# Design review: a minibinder for a Methylobacterium MarR family regulator

The target is a MarR family winged helix-turn-helix transcriptional regulator from Methylobacterium, possibly just one domain of it.

Target sequence: MPEDDTPLVNPMEARLGYQLRRASAALMAGLAEALVPLDLRITEATVLMVLAENRNATQSALGRLLGIKRANMAPLVARLAARGLIDRAPVDRRSHGLHLTREGERLAAAAFRATAEYDGRFFGGDPDPEELRARLQVLWGAGAPEDGDE

Starting binder sequence: DDEIEELLSGSNGHSLEIFLTARAESQEALAAIENGDDDDDDDYDEDDVIDEVEFWGRIIDAYLAAQ

The predicted pose of the binder on its target:
């Protein structure tokens, strides 16, 4: 048997970091596909879903929460506003908050269902998904801040 | 450019108000950095704020040109 017929071996597969990268890429591809019928990018859907739970969050607060620079947040906000999915309103003398329009609320709910459904299928083989969630949160340092700001 | 035109295809006058307000806030944030009023807020990278101000200006100009 020629040596060229031997299956390739990827030694990185023994490393948990490699497994995490591969699983994350697969998950993100599936989430993106689940959002195609809604014409939403993953980050846009995330913003809508965060606003569904956090009325009048500022653009700055959203950027901090999601780890997105201001210059990259602005096009996201502009697209959502142009689609009539969000509005701005003064929260105080310092800034404006973002909130969902009625169509924005409808789309946020649809995005939540689509992504939750895919997430459930993706992790549906795990015998203890709550334990997995907790272990993953430790790795990236998830806190449970009451209001989302530091 | 074509990305901004696609973005604006569904926009209206309410969208313009949102864009104008966002530019004003980003301009105020830039002024605070330049005046040294930025304390320990690590969210303020001056180049990032400049890029945001420029983005809002471009989208407002494109919106008005399309009217």
């Amino acid at each position: 048997m020629p040596e060229d017929d031997t299956p390739l071996v990827n030694p990185m597969e023994a490393r948990l970091g490699y497994q995490l990268r591969r699983a994350s890429a697969a998950l993100m591809a599936g989430l993106a596909e689940a959002l195609v019928p809604l014409d939403l990018r993953i980050t846009e859907a995330t913003v809508l879903m965060v606003l569904a739970e956090n009325r009048n969050a500022t653009q700055s607060a959203l950027g901090r929460l999601l780890g997105i620079k201001r210059a990259n947040m602005a096009p996201l906000v502009a697209r959502l506003a142009a689609r009539g999915l969000i509005d701005r309103a003064p929260v105080d003398r310092r800034s404006h908050g973002l909130h969902l329009t009625r169509e924005g609320e409808r789309l946020a709910a649809a995005a939540f269902r689509a992504t939750a459904e895919y997430d459930g299928r993706f992790f549906g083989g795990d015998p203890d998904p709550e334990e997995l969630r907790a272990r993953l949160q430790v790795l990236w340092g998830a806190g449970a801040p009451e209001d989302g700001d530091e | 450019d074509d990305e901004i035109e696609e973005l604006l295809s569904g926009s209206n006058g309410h969208s313009l108000e949102i864009f104008l307000t966002a530019r004003a806030e980003s301009q105020e944030a830039l002024a605070a950095i330049e005046n040294g009023d930025d304390d320990d807020d690590d969210d303020y990278d001056e180049d990032d704020v400049i890029d945001e101000v420029e983005f809002w200006g471009r989208i407002i100009d494109a919106y008005l040109a399309a009217q």

Every structure and outcome here is a computed prediction, and none is a laboratory measurement.

Trial 1. F55K replaces an aromatic residue in the binder's third helix that rests on the target's A74, P75 and A78. The calculation strongly disfavors it, and the starting design remains the parent, the best design so far. The variant cannot be placed on the target with confidence. Alanine and proline form a nonpolar surface well suited to a flat ring, and lysine probably both uncovers that surface and brings in a charge with no partner.

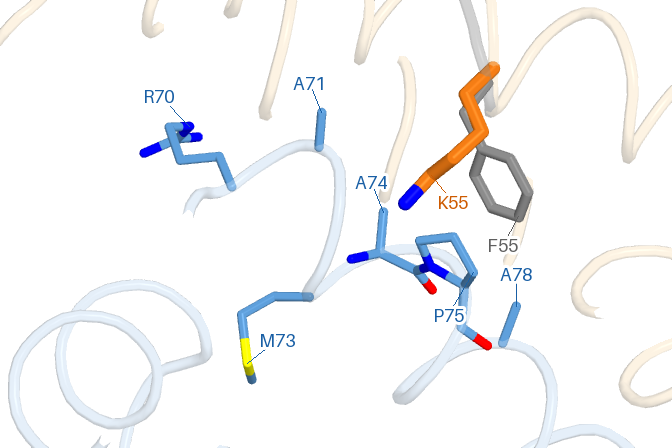
F55K is laid onto the parent's pose near target R70, A71, M73, A74, P75 and A78, with the old side chain gray, the new one orange and the target's residues blue. These views use one predicted model apiece and draw its polar contacts as dashes; the text counts only contacts that most of the models share.

Trial 2. I18F+T21G alters the binder's second helix, where I18 lies against target A81 and R88 and T21 against target H96. The pair is favored by the calculation and becomes the parent. F18 keeps the isoleucine's partners and adds V77, I86, D87 and L98, while the G21 backbone hydrogen-bonds to R88. Binder H14 loses its hydrogen bond to target D87, and binder E25 lets go of the H96 side chain. The larger ring plausibly outweighs these losses by filling a largely hydrophobic site between helix and strands, though neither replacement is tested alone.

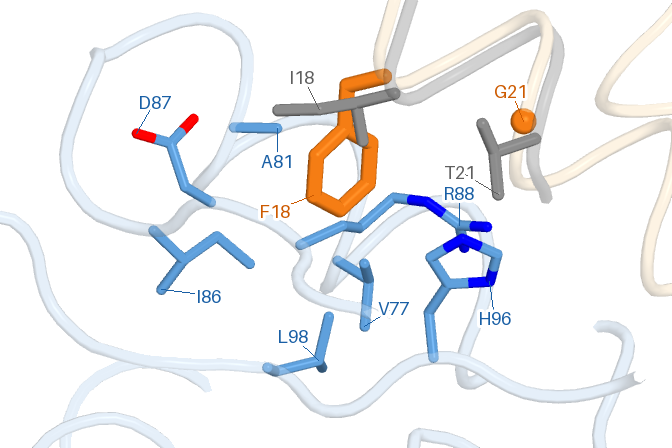
I18F+T21G is shown with target V77, A81, I86, D87, R88, H96 and L98.

Trial 3. N12S changes a residue with no stable target contact, in the loop between the binder's first two helices. The calculation is indifferent, so the parent stays. Serine finds no partner either, and trading small polar side chains here seems to matter little.

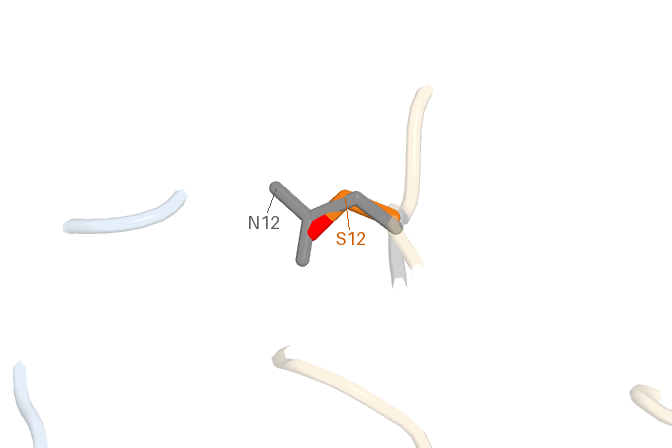
N12S is shown with no target residue near enough to draw.

Trial 4. G21I+W56Q replaces the second-helix glycine whose backbone bonds to target R88 and the third-helix tryptophan that covers target A74 and A78. This combination is heavily disfavored and is dropped. No reliable complex is predicted. Polar glutamine is probably a poor substitute for a broad ring over alanines, and branched isoleucine may crowd R88. Either could account for the result.

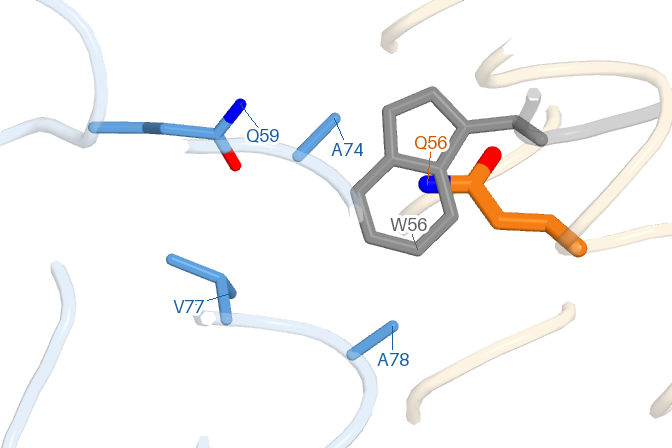
W56Q is shown with target Q59, A74, V77 and A78.

Trial 5. A22M+I59L changes two binder residues at the fringe of the interface: A22 in the second helix grazes target R88, and I59 in the third grazes target A78. The calculation favors the pair, and both are carried forward. M22 packs against target Q59 and R88, L59 still only brushes A78, and binder N12 gains a backbone-to-backbone hydrogen bond with target A82. A long, flexible methionine reaching surface that alanine could not is the likeliest explanation, but a contribution from leucine cannot be excluded.

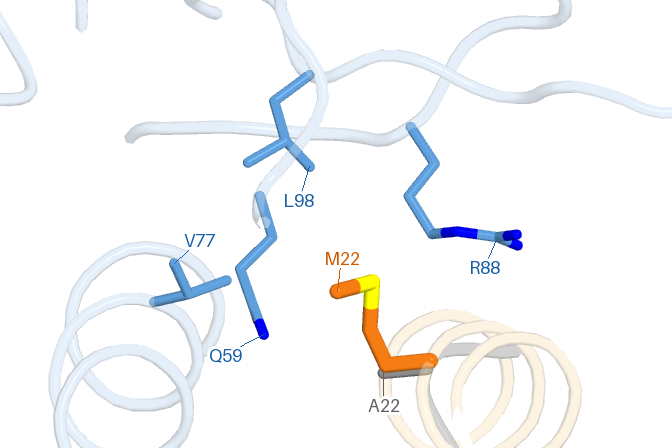
A22M is shown with target Q59, V77, R88 and L98.

Trial 6. D51A removes an acid from the binder's third helix that only skims target A71. The outcome is essentially unchanged, and the parent is kept. Alanine skims A71 too, and binder E25 picks up packing against target S95. The carboxylate apparently does little at the interface.

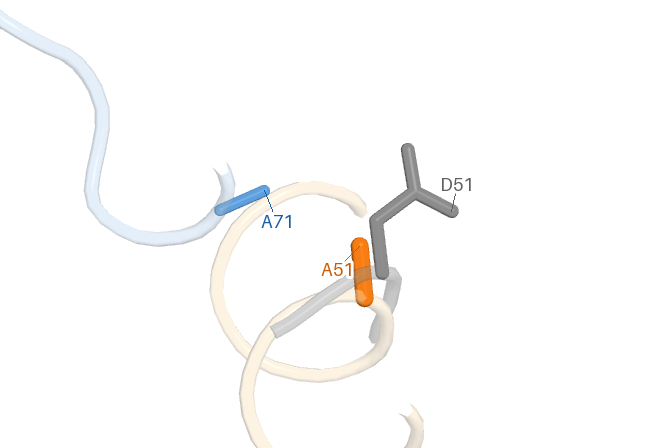
D51A is shown with target A71.

Trial 7. E28Q neutralizes a glutamate in the binder's second helix that makes glancing contact with target R94. Neither version is preferred by the calculation, so E28 stays. Glutamine makes the same light contact. An acid near an arginine can look useful, but the parent shows no salt bridge here, which probably leaves little to lose.

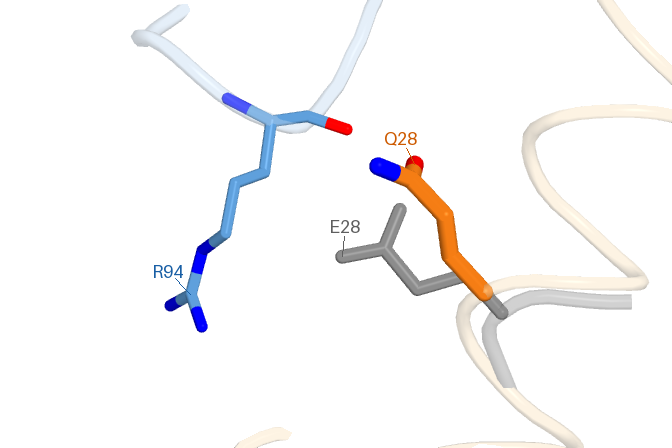
E28Q is shown with target R94.

Trial 8. N12Y+F55L replaces the binder's loop asparagine, whose backbone bonds to target A82, and the third-helix ring on target A74, P75 and A78. The variant is disfavored by a wide margin and is set aside. Y12 packs on A82 in place of the hydrogen bond, and L55 holds A74 and P75 but no longer reaches A78. Together with trial 1, this suggests that position 55 needs breadth as well as hydrophobicity, although the altered loop may share the cost.

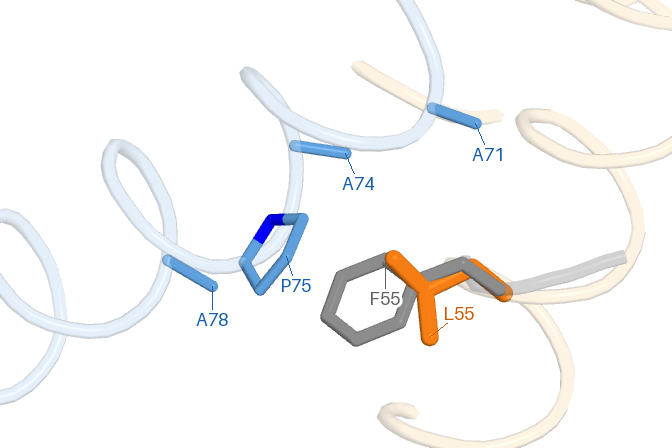
F55L is shown with target A71, A74, P75 and A78.

Trial 9. L7P+F55M changes binder L7, which packs from the first helix onto target A78 and R79, along with F55 on target A74, P75 and A78. The calculation sharply disfavors this pair, leaving the parent in place. P7 gives up the leucine's contacts and just brushes A82, M55 misses A78, and binder N12 loses its backbone bond to A82. Proline lacks an amide hydrogen and may distort the first helix. The effects cannot be separated, but both replacements withdraw from A78, pointing to that alanine as a surface worth covering.

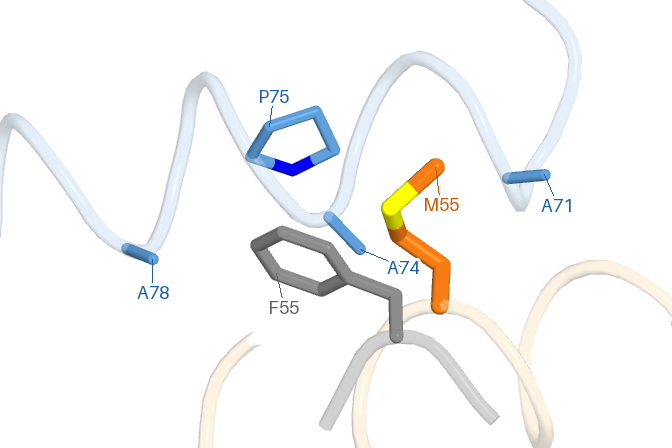
F55M is shown with target A71, A74, P75 and A78.

Trial 10. S11I+L59M replaces a binder loop serine that sits against target A82 and the third-helix leucine that grazes target A78. It is disfavored by the calculation and not retained. I11 packs on A82 as serine did, and M59 has no lasting target contact. These small differences do not readily explain the result. A branched side chain may strain the loop, or methionine may fit less well among the binder's own helices.

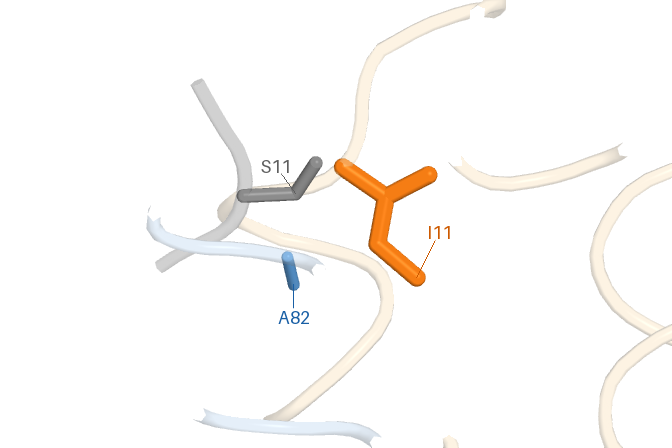
S11I is shown with target A82.

Trial 11. L7I changes the branching of the binder's first-helix residue that packs on target A78 and R79. This replacement is favored, and the variant takes over as the parent. I7 keeps both contacts and adds target P75. Since it is the only edit, the gain belongs to this position. Leucine and isoleucine are the same size, so the likely reason is a shape that better fits the nonpolar face of the target's helix.

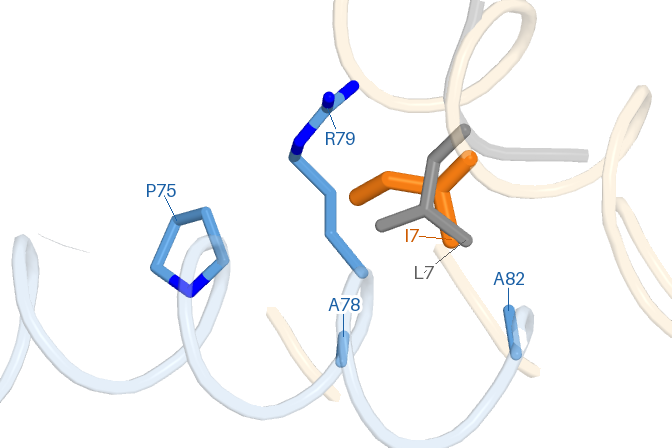
L7I is shown with target P75, A78, R79 and A82.

Trial 12. S15L+G21E enlarges two residues in the binder's second helix. In the parent, S15 lightly contacts target A81 and A82, and G21 now only brushes target R88. The calculation disfavors the change, and the parent stands. L15 packs on both alanines, and E21 packs against R88 and forms a salt bridge with it. However, binder F18 loses target I86, and binder D42 loses its salt bridge to target R64. The added bulk on either side of F18 may shift the binder, so that attractive local contacts cost better ones elsewhere.

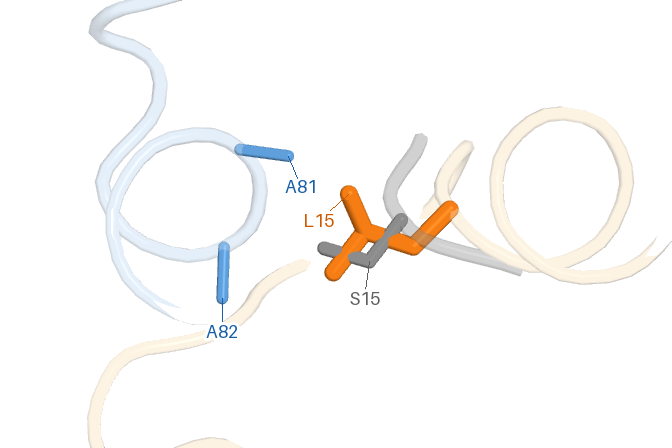
S15L is shown with target A81 and A82.

Trial 13. N12S+A29D pairs a replacement at the binder's loop asparagine, now just brushing target A82 and G84, with one at a second-helix alanine that skims target R70. The calculation rates it level with the parent, and neither edit is kept. S12 has no stable contact, while D29 packs against R70 and makes a salt bridge. Binder E52 already pairs with that arginine in the parent, so another acid may add little.

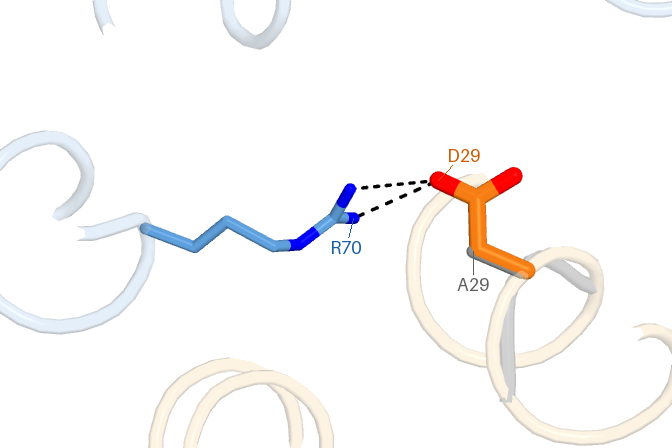
A29D is shown with target R70.

Trial 14. S9R+N12S changes binder S9, a first-helix residue with no regular target partner, and N12 at the edge of target A82 and G84. No clear preference emerges, and the parent continues. Neither new side chain engages the target. Elsewhere, binder Y44 gains packing and a hydrogen bond with target R70, which, as in trial 13, suggests that extra contact with this arginine brings little.

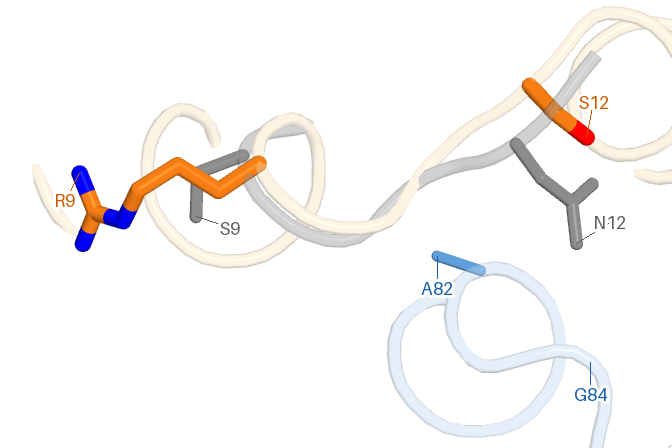
S9R+N12S is shown with target A82 and G84.

Trial 15. G10N+N12S replaces a glycine in the binder's first helix that skims target A82 and R83, plus the loop asparagine beside target A82 and G84. The result is about even, so the parent is retained. N10 packs on R83 and S12 brushes A82, but binder I7 slips off target P75. A contact gained at the rim may be offset by one lost nearer the center.

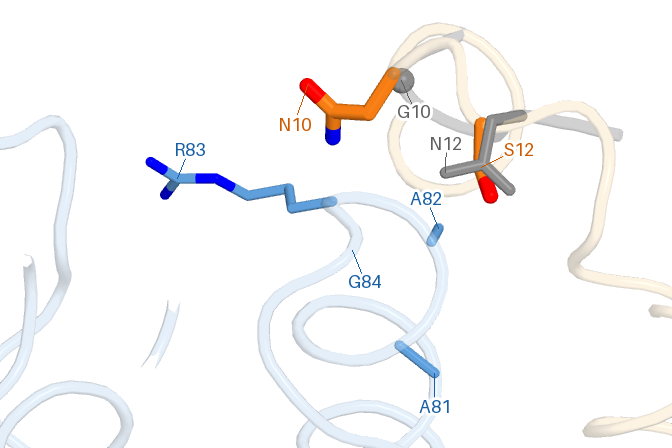
G10N+N12S is shown with target A81, A82, R83 and G84.

Trial 16. N12S+D38Y changes binder N12, lightly against target A82 and G84, and binder D38, which has no persistent target contact from the acidic loop between the second and third helices. The calculation neither favors nor disfavors the pair, and it is not adopted. S12 grazes A82, and Y38 stays clear of the target. An aromatic ring presumably helps only where there is a surface within its reach.

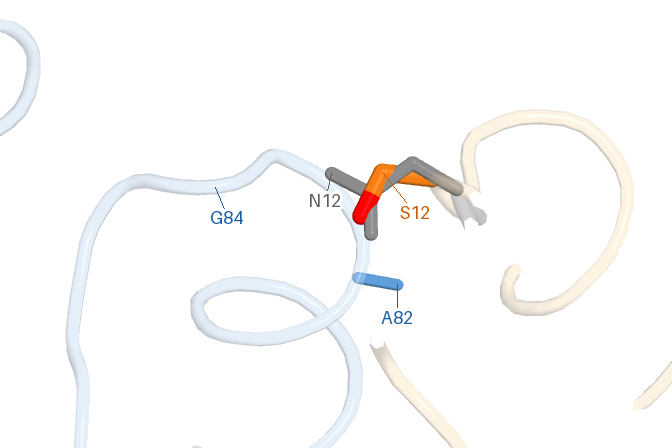
N12S is shown with target A82 and G84.

Trial 17. E25P+D48K replaces two binder acids. E25, in the second helix, forms a salt bridge with target R88, packs on S95 and hydrogen-bonds to the H96 backbone. D48, in the third helix, packs on target K69 and R70 and hydrogen-bonds to the backbone of R70 and A71. The pair is strongly disfavored by the calculation and is discarded. The predicted complex has no dependable arrangement. Proline removes a carboxylate and probably disrupts the helix, while lysine cannot accept backbone hydrogen bonds and puts positive charge beside K69 and R70. Either might be enough.

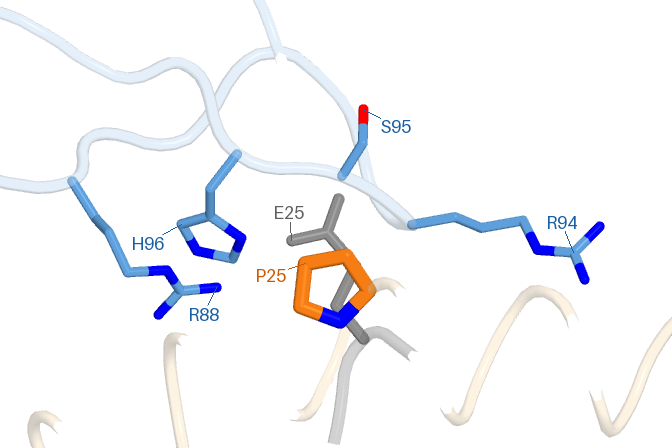
E25P is laid onto the parent's pose near target R88, R94, S95 and H96.

The best design overall is the parent from trial 11, carrying L7I+I18F+T21G+A22M+I59L. The calculation favors it greatly over the starting design, and its interface is predicted with confidence.

Final binder sequence: DDEIEEILSGSNGHSLEFFLGMRAESQEALAAIENGDDDDDDDYDEDDVIDEVEFWGRLIDAYLAAQ

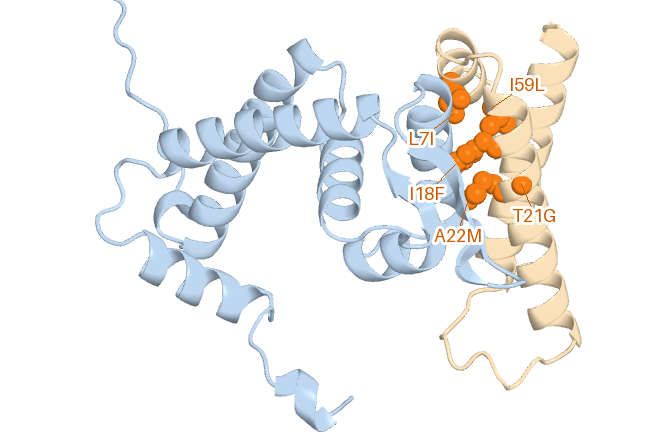
The whole final complex is shown with the target pale blue, the binder pale orange and the side chains that differ from the start as orange spheres.

For this target, the predictions favor close nonpolar coverage of the helical face formed by A74, P75 and A78. The binder supplies it with aromatic F19, F55 and W56 and with position 7, where isoleucine is preferred to leucine. Every variant lacking F55 is strongly disfavored, although only lysine is tested alone. Next to this face, the favored designs put a phenylalanine at binder position 18 against target V77, A81, I86 and L98, and a methionine at 22 against target Q59 and R88. Both arrive with companion edits, G21 and L59, which are best kept with them.

Around that core, the predicted interface relies on acids with specific partners: binder E25 with target R88 and the H96 backbone, binder D48 with the target backbone at R70 and A71, and binder E52 with target Q59 and R70. Binder E6 and D42 also pair with target R41 and R64, though neither acid is tested by replacement. Extra salt bridges show no predicted benefit in the variants tried, and the replacements at binder positions 9, 10, 28, 29, 38 and 51, like serine at 12, make little difference. With the caution that most of the evidence comes from paired edits, the predictions argue against losing the rings at 55 and 56, putting proline in a contacting helix, reversing the charge at 48, and adding bulk at 11, 15 or 21.